# Shaping a helical minibinder against MIX23

The target is protein MIX23 from Neoptera, and the sequence used here may be a single domain of it. Its binding site is almost entirely helical, mixing nonpolar patches with many charged side chains.

Target sequence: MIADMVKLKNNYENREAAIKRCITVSADRVRGLWEQREKNEDSNVLKALRKEQTKLRLLQAELNVEEVLRERTTKVYYERCRPFYKPPDLRV

Starting binder, 88 residues: MSKKEAKELIKLAIALIRRFKRLIRSVDDPDVKKELLKILKMTLKREAKFFKELIEAEDDPDDDGGDDDLEFYIILFENRAEDLAFLP

A model of the two together, with the target as the first chain:
């Protein structure tokens, strides 16, 4: 029960990291295509640029949605199933 | 985005969904179970949409293997979301 939530949190973190890596790669590809477009206005370069910009936007949106879903899952689980509760320190 | 990167994201999505299902089975509170099932349904729908849009953006008919695998998993995600649709 507690182990399943910890493992699920790990799965969220692993996926988030993979999505961020894909975003970095896609952003690098977009930059390279932008530079090619400035040198020559080849229609194939423009088409590739639009495709990669679309992928970058999809990846960013997916990262945002996953963070929301992770937050909702955590809230639902810990509000009702409090598997770990740290005592408040004196400041609280 | 390469087909290697897409396959990695699918693998991680499958692992996430399988772990989520195990969490739901381990929960005794039926209200919590219902709420987790709603989140799982949303997750399956979002994954199917995400991978469908990635395939449309890739549009490379000569790229074999990866596209067929992606379409199979998209259909799987959509069917699993419909199986969980009994929640409002």
């Amino acid at each position: 029960m507690i182990a399943d939530m910890v493992k699920l949190k790990n799965n969220y973190e692993n996926r988030e990291a993979a999505i961020k890596r894909c975003i970095t790669v896609s952003a690098d590809r977009v930059r390279g295509l932008w530079e090619q477009r400035e040198k020559n206005e080849d229609s194939n370069v423009l088409k590739a640029l639009r495709k990669e910009q679309t992928k970058l936007r999809l990846l960013q949106a997916e990262l945002n949605v996953e963070e929301v879903l992770r937050e909702r899952t955590t809230k639902v689980y810990y509000e009702r199933c409090r598997p770990f509760y740290k005592p408040p320190d004196l400041r609280v | 985005m390469s087909k290697k990167e897409a396959k990695e994201l699918i693998k991680l999505a499958i692992a996430l969904i399988r772990r989520f299902k195990r969490l739901i089975r381990s929960v005794d509170d039926p209200d919590v179970k219902k709420e987790l099932l709603k989140i799982l349904k949303m997750t399956l729908k979002r994954e199917a949409k995400f991978f469908k849009e990635l395939i449309e953006a890739e549009d490379d008919p000569d790229d074999d293997g990866g596209d067929d695998d992606l379409e199979f998993y998209i259909i799987l995600f959509e069917n699993r979301a419909e199986d969980l649709a009994f929640l409002p």

Binder helix 1 runs along the target from D4 to around C22, while binder helix 2 follows the target from about K51 to R80. Every structure and outcome below comes from a computer prediction of the complex, with nothing measured in a laboratory. Each variant mutates the running best, which at first is the starting binder.

## Helix 2 opposite target K55 and R72

The first variant is A57→L, at a helix 2 alanine that only grazes target K51, T54 and K55. Predicted affinity rises, and this becomes the running best. The leucine rests against target T54 and K55, and a backbone hydrogen bond links it to target K51, although binder M1 loses its contacts with target E52 and L59. The larger side chain probably helps by covering surface that alanine hardly reaches, since lysine offers a long nonpolar stem beneath its charge.

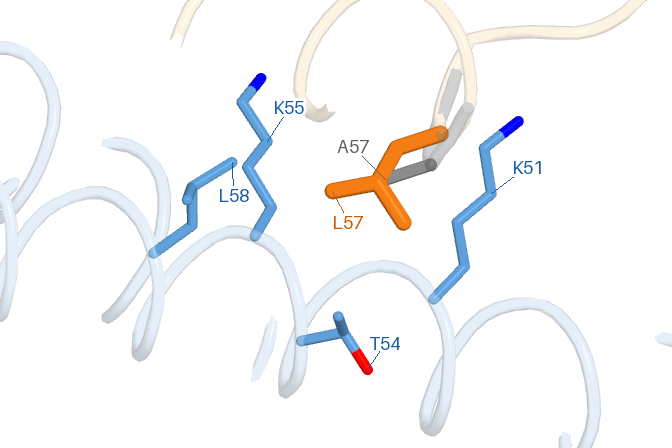
A57→L, with the old side chain in gray, the new one in orange, and target K51, T54, K55 and L58 in blue. Only one of the repeated predictions is pictured each time, with dashes for its possible hydrogen bonds; only those that persist from model to model count as bonds in the text.

I39→T replaces a helix 2 isoleucine that lies against target R72. Here predicted affinity falls, so isoleucine stays. Threonine still touches target R72 and even hydrogen bonds to it. That bond must compete with water, and it apparently fails to repay the loss of nonpolar bulk.

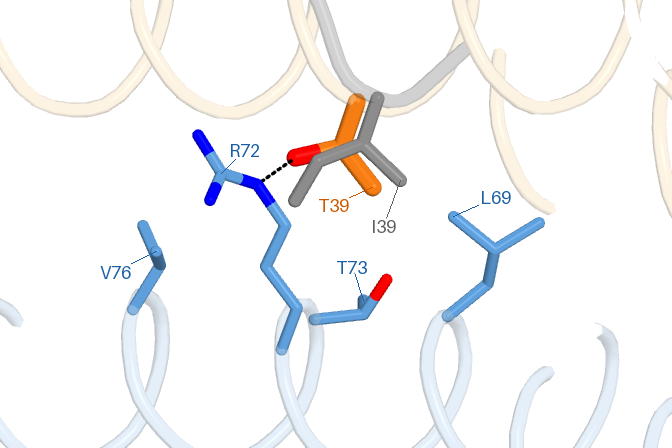
I39→T beside target L69, R72, T73 and V76.

## Around target L8, N11 and V76

A15→M, L16→Q and D31→H come together. On helix 1, A15 brushes target N11 and L16 sits against target L8, N11 and Y12; on helix 2, D31 just reaches target R80. Predicted affinity holds about level, and the mutations are not kept. M15 and H31 settle onto target N11 and R80 respectively, while Q16 contacts target L8, Y12 and R15 and hydrogen bonds to target N11. The added contacts may be offset by the cost of partly burying a polar amide.

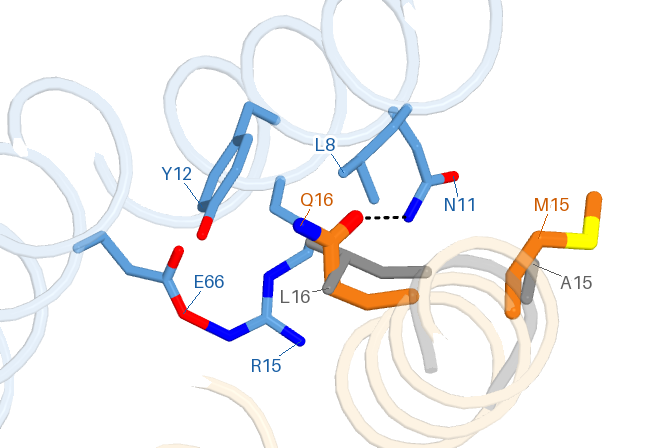
L16→Q and A15→M near target L8, N11, Y12 and R15.

The next variant combines A15→E, F20→D and I39→L. Binder A15 is at the edge of target N11, F20 on helix 1 spans target L8 and T73, and I39 meets target R72. Predicted affinity falls sharply, leaving the running best in place. The binder cannot be positioned reliably, so there are no new contacts to read. Putting a carboxylate where an aromatic ring covered leucine is a plausible cause, but the three effects cannot be separated.

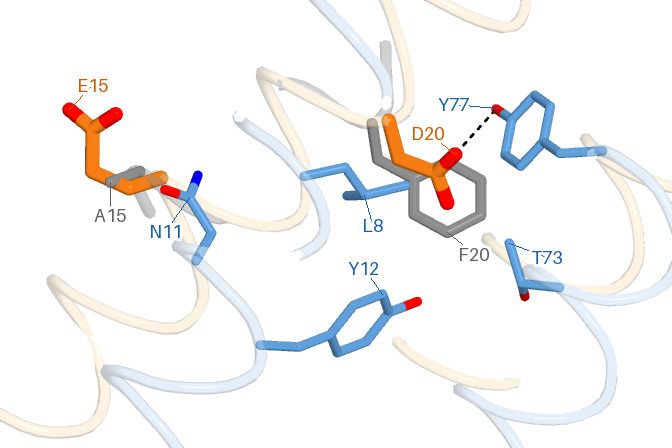
F20→D and A15→E with target L8, N11, Y12, T73 and Y77.

E35→L, I39→P and E53→D all lie on helix 2, where the original residues touch target V76, R72 and L58 respectively. The result is a large fall in predicted affinity, and the set is discarded. L35 reaches target V76 and R80, and D53 stays on target L58, but P39 loses target R72 and only skims target L69 and T73. Binder L16 also leaves target L8. Proline is the natural suspect because it lacks the backbone NH that a helix needs, though it is not tested alone.

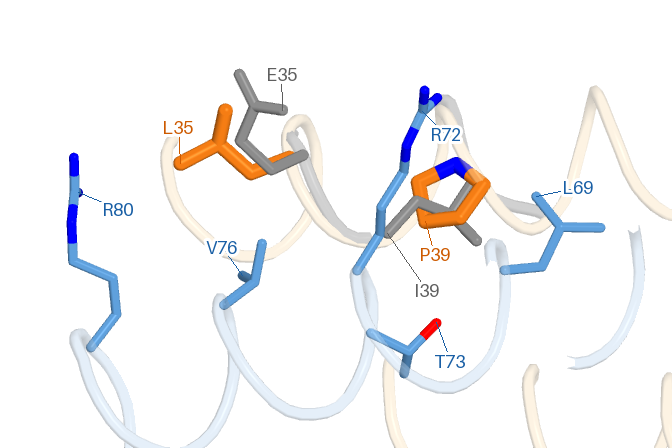
I39→P and E35→L opposite target L69, R72, T73, V76 and R80.

R19→Q alters a helix 1 arginine that forms a salt bridge with target D4 and lies on target K7 and L8, close to the lysine's positive charge. Predicted affinity is essentially unchanged, and the running best keeps arginine. Glutamine preserves the packing and hydrogen bonds to both the side chain and backbone of target D4. Losing an attraction and a repulsion together may amount to an even trade.

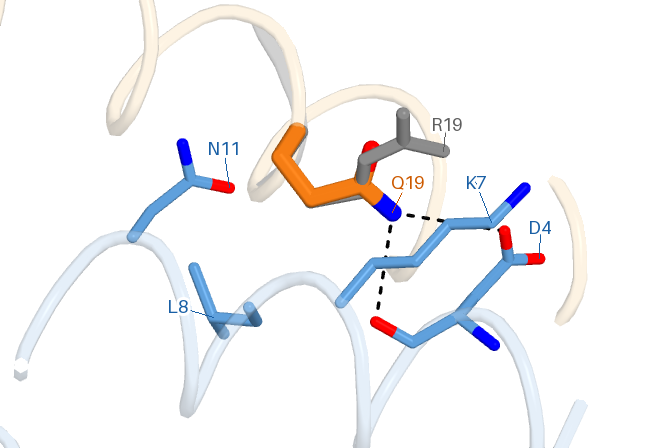
R19→Q among target D4, K7, L8 and N11.

## The region of target R15 and E62, and its flanks

T43→V, R46→T and F50→W change successive turns of helix 2. T43 lightly touches target L69, R46 leans on target V65, and F50 covers target L58, L59 and E62. Predicted affinity falls steeply, and none is carried forward. No dependable arrangement of the complex emerges. Valine and threonine branch near the backbone and are modest helix formers, and tryptophan may crowd its neighbors, but these remain guesses.

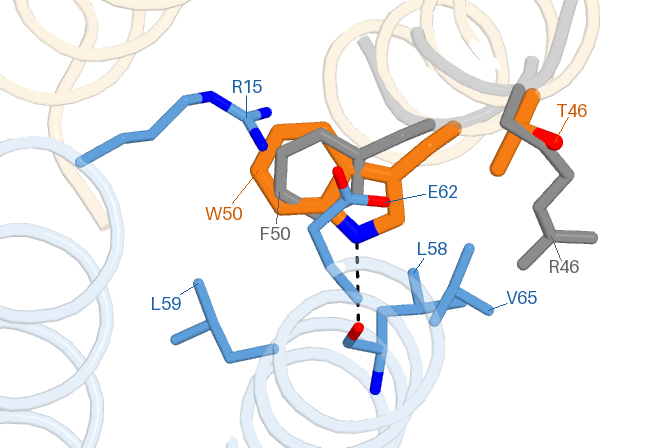
F50→W and R46→T with target R15, L58, L59, E62 and V65.

S2→E changes a loop residue near the binder's N terminus that has no consistent contact with the target. Predicted affinity stays about the same, and serine is retained. Glutamate finds no lasting partner either, which probably explains the indifference.

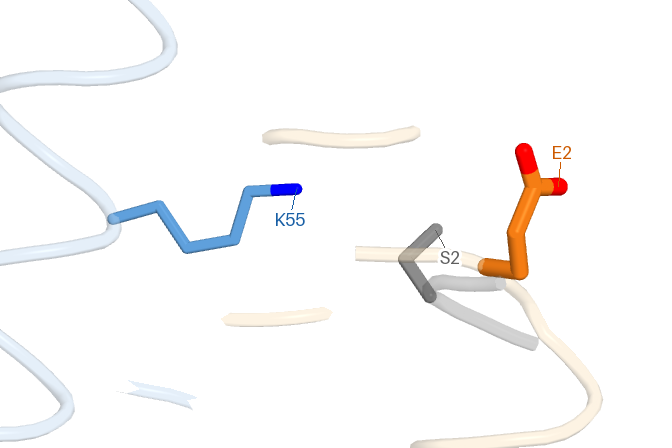
S2→E shown with target K55.

L12→A, R19→Q and E47→Q are made together. On helix 1, L12 touches target N14 and R15, and R19 contacts target D4, K7 and L8. On helix 2, E47 forms a salt bridge with target R15 but also sits near the negatively charged target E62 and E66. Predicted affinity rises, and all three mutations join L57 in the running best.

A12 and Q47 both rest on target R15. Q19 hydrogen bonds to target D4 and lies along target K7, L8 and N11, while binder L57 loses its backbone hydrogen bond. Since R19→Q alone makes little difference, the gain probably involves the other mutations. Removing a negative charge beside two target glutamates is an appealing explanation, but the smaller residue at binder position 12 could also contribute.

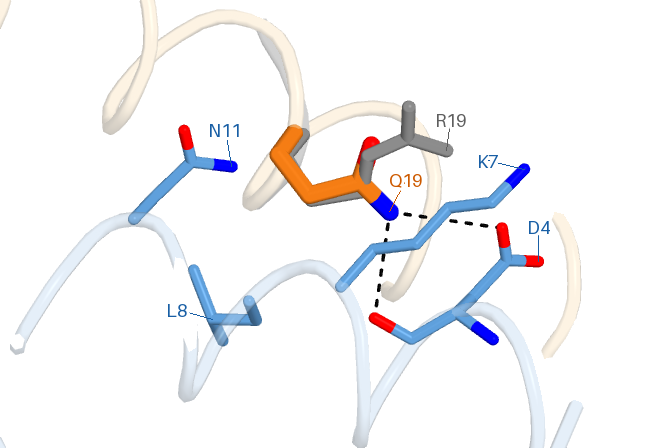
R19→Q, one of this variant's mutations, beside target D4, K7, L8 and N11.

E53→Q removes the charge from a helix 2 residue lying against target L58. There is no appreciable shift in predicted affinity, so glutamate remains. Glutamine makes the same contact, suggesting that the charge matters little here.

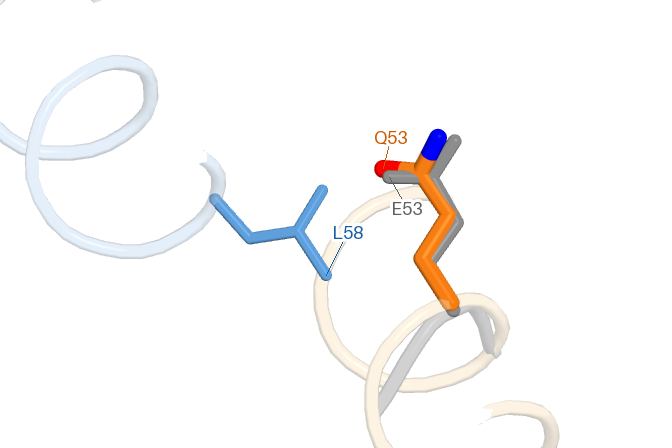
E53→Q next to target L58.

Q19→R and L57→A restore two starting residues, accompanied by F20→L. Beforehand, Q19 hydrogen bonds to target D4, F20 bridges target L8 and T73, and L57 covers target K51, T54 and K55. Predicted affinity comes out about even, and the running best stands. R19 again approaches the like charge of target K7, L20 keeps only target L8, and A57 makes glancing contacts. These losses do not explain the level outcome, and the benefit of L57 may depend on the surrounding sequence.

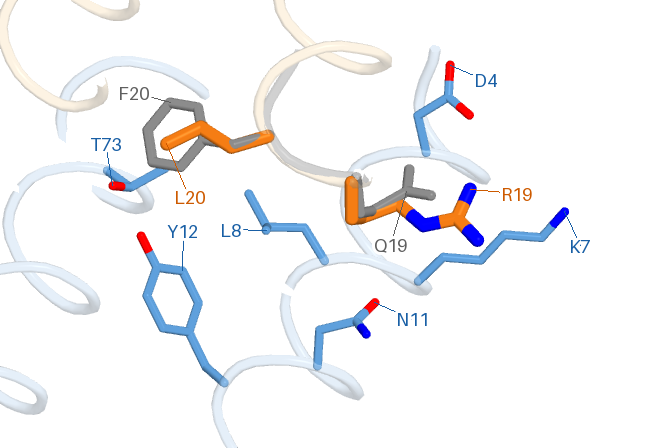
Q19→R and F20→L near target D4, K7, L8, N11 and T73.

F50→S removes a helix 2 ring that now sits on target L59 and E62. Predicted affinity falls, and phenylalanine is kept. Serine hydrogen bonds to target E62, and binder M1, E5 and L9 pick up contacts elsewhere, but the ring's packing is gone. As at binder position 39, a small polar group seems a poor substitute for nonpolar coverage.

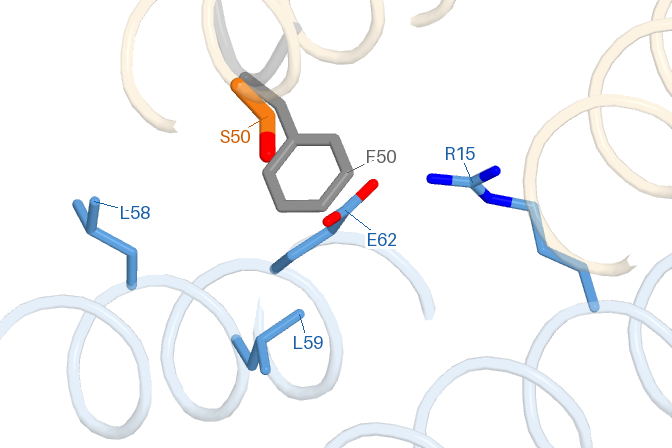
F50→S facing target R15, L58, L59 and E62.

## The patch at target L8 and the wider interface

F20→M puts a flexible side chain in place of the ring touching target L8 and T73. Predicted affinity scarcely moves, and the mutation is not adopted. Methionine holds target L8 but not T73, and a distant salt bridge appears between binder D60 and target K47. Together with the leucine variant, this suggests that binder position 20 need not be aromatic.

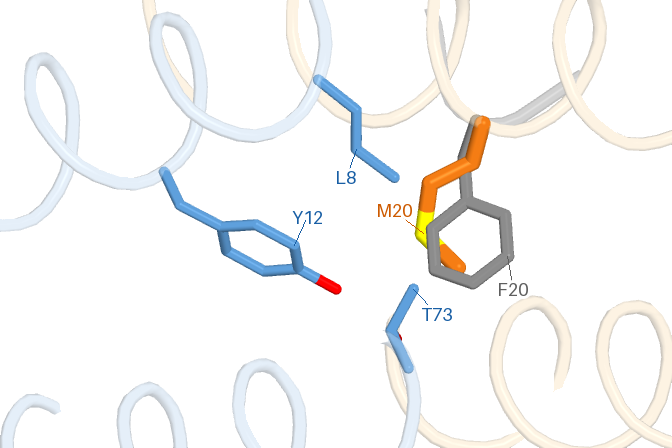
F20→M beside target L8, Y12 and T73.

L36→I, R46→L and F51→L are spread along helix 2. L36 meets target V76, R46 meets target V65, and F51 makes faint contact with target R15. A steep fall in predicted affinity follows, and the variant is set aside. The model gives no trustworthy placement, so contacts cannot supply a reason. Both variants that replace binder R46 fare poorly, which hints at a role for it, but each carries other mutations that could disturb the binder's own fold.

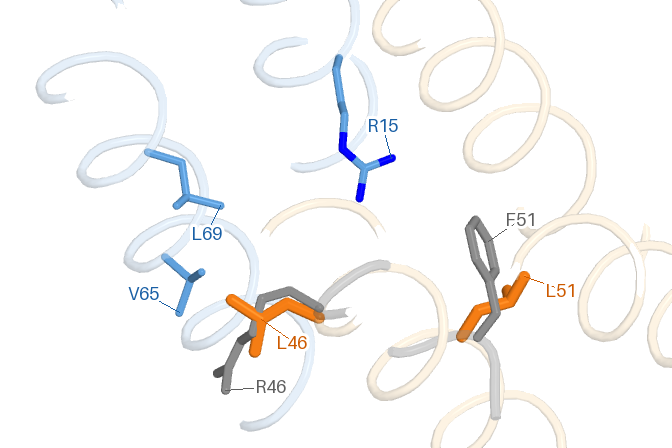
R46→L and F51→L with target R15, V65 and L69.

M1→Y, E8→W and R22→E alter the binder's opening loop and helix 1. Binder M1 touches target K55, E8 skims target A18 and R21, and R22 just reaches target D4. Predicted affinity falls a long way, so the running best is unchanged. Yet Y1 spreads over target C22, V25, K55 and L59, and W8 covers target N14, A17, A18 and R21, with a hydrogen bond to the asparagine. The richer contacts do not account for the loss. Binder E22 might repel target D4, although their contact remains marginal.

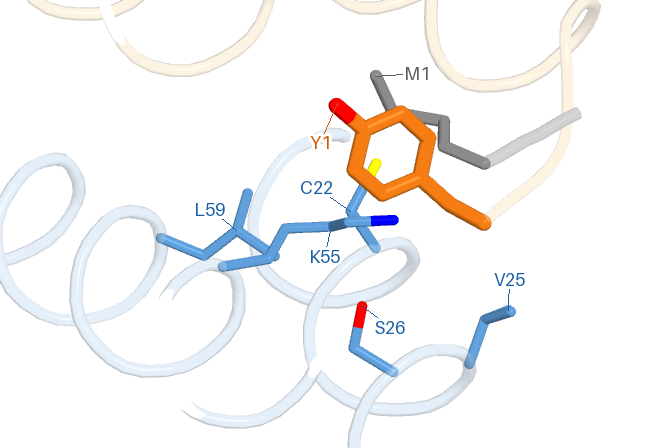
M1→Y among target C22, V25, S26, K55 and L59.

E53→K reverses the charge of the residue resting on target L58. Predicted affinity is much as before, and glutamate again stays. Lysine keeps that contact, while binder E5 gains one with target V25. Negative, neutral and positive side chains all serve here, probably because each offers the leucine a hydrocarbon stem.

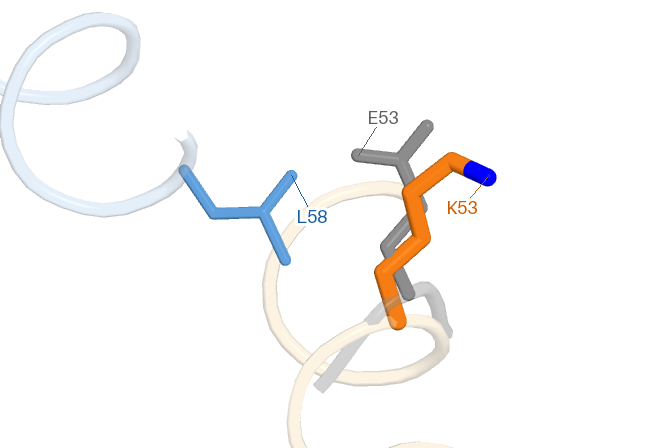
E53→K alongside target L58.

F20→W enlarges the ring that contacts target L8 and T73. With this mutation predicted affinity falls, and phenylalanine remains. Tryptophan keeps both contacts and adds a hydrogen bond to target Y12, but binder L23 loses its hold on target Y77. Since leucine and methionine appear tolerated, the likely problem is excess bulk that displaces neighboring packing.

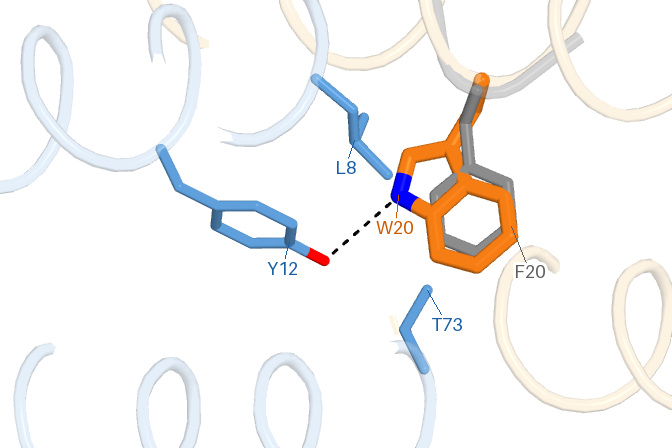
F20→W near target L8, Y12 and T73.

## The interface as a whole

The best design overall carries L12→A, R19→Q, E47→Q and A57→L. Its predicted affinity exceeds that of the starting binder, and its interface is modelled with confidence.

Final sequence: MSKKEAKELIKAAIALIRQFKRLIRSVDDPDVKKELLKILKMTLKRQAKFFKELIELEDDPDDDGGDDDLEFYIILFENRAEDLAFLP

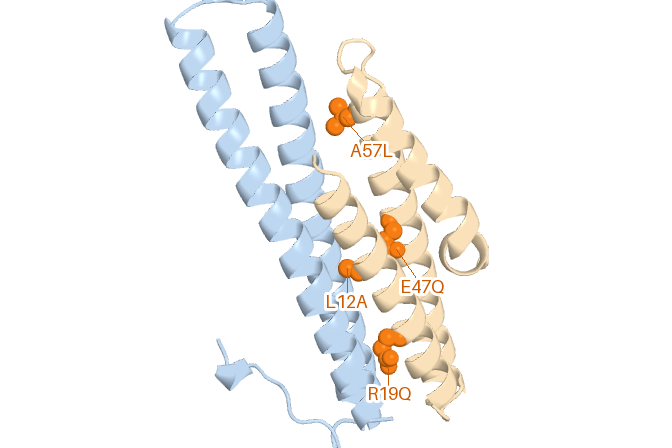
The final complex, with the target in pale blue, the binder in pale orange, and side chains that differ from the start as orange spheres.

The predictions favor two intact helices with well-fitted nonpolar side chains. Binder position 20, over target L8, suits phenylalanine, with methionine and probably leucine as alternatives. Position 39 prefers isoleucine to threonine against target R72, and position 50 prefers phenylalanine to serine on target L59 and E62. Leucine at position 57 helps near target T54 and K55, at least in the starting background. Binder L9, L16, L23, L36, M42 and R46 supply further packing, though none is tested alone.

Near the target's charged residues, the favored combination is glutamine at binder positions 19 and 47 with alanine at 12. Binder position 53 accepts either charge, and position 2 tolerates glutamate.

The predictions argue against trading nonpolar packing for a lone hydrogen bond, and against tryptophan at position 20. Less certainly, because the mutations come in groups, they disfavor aspartate at 20, proline within helix 2, replacement of R46, and large aromatics at 1 and 8 combined with glutamate at 22. On this surface, extra contacts alone are no guarantee of higher predicted affinity.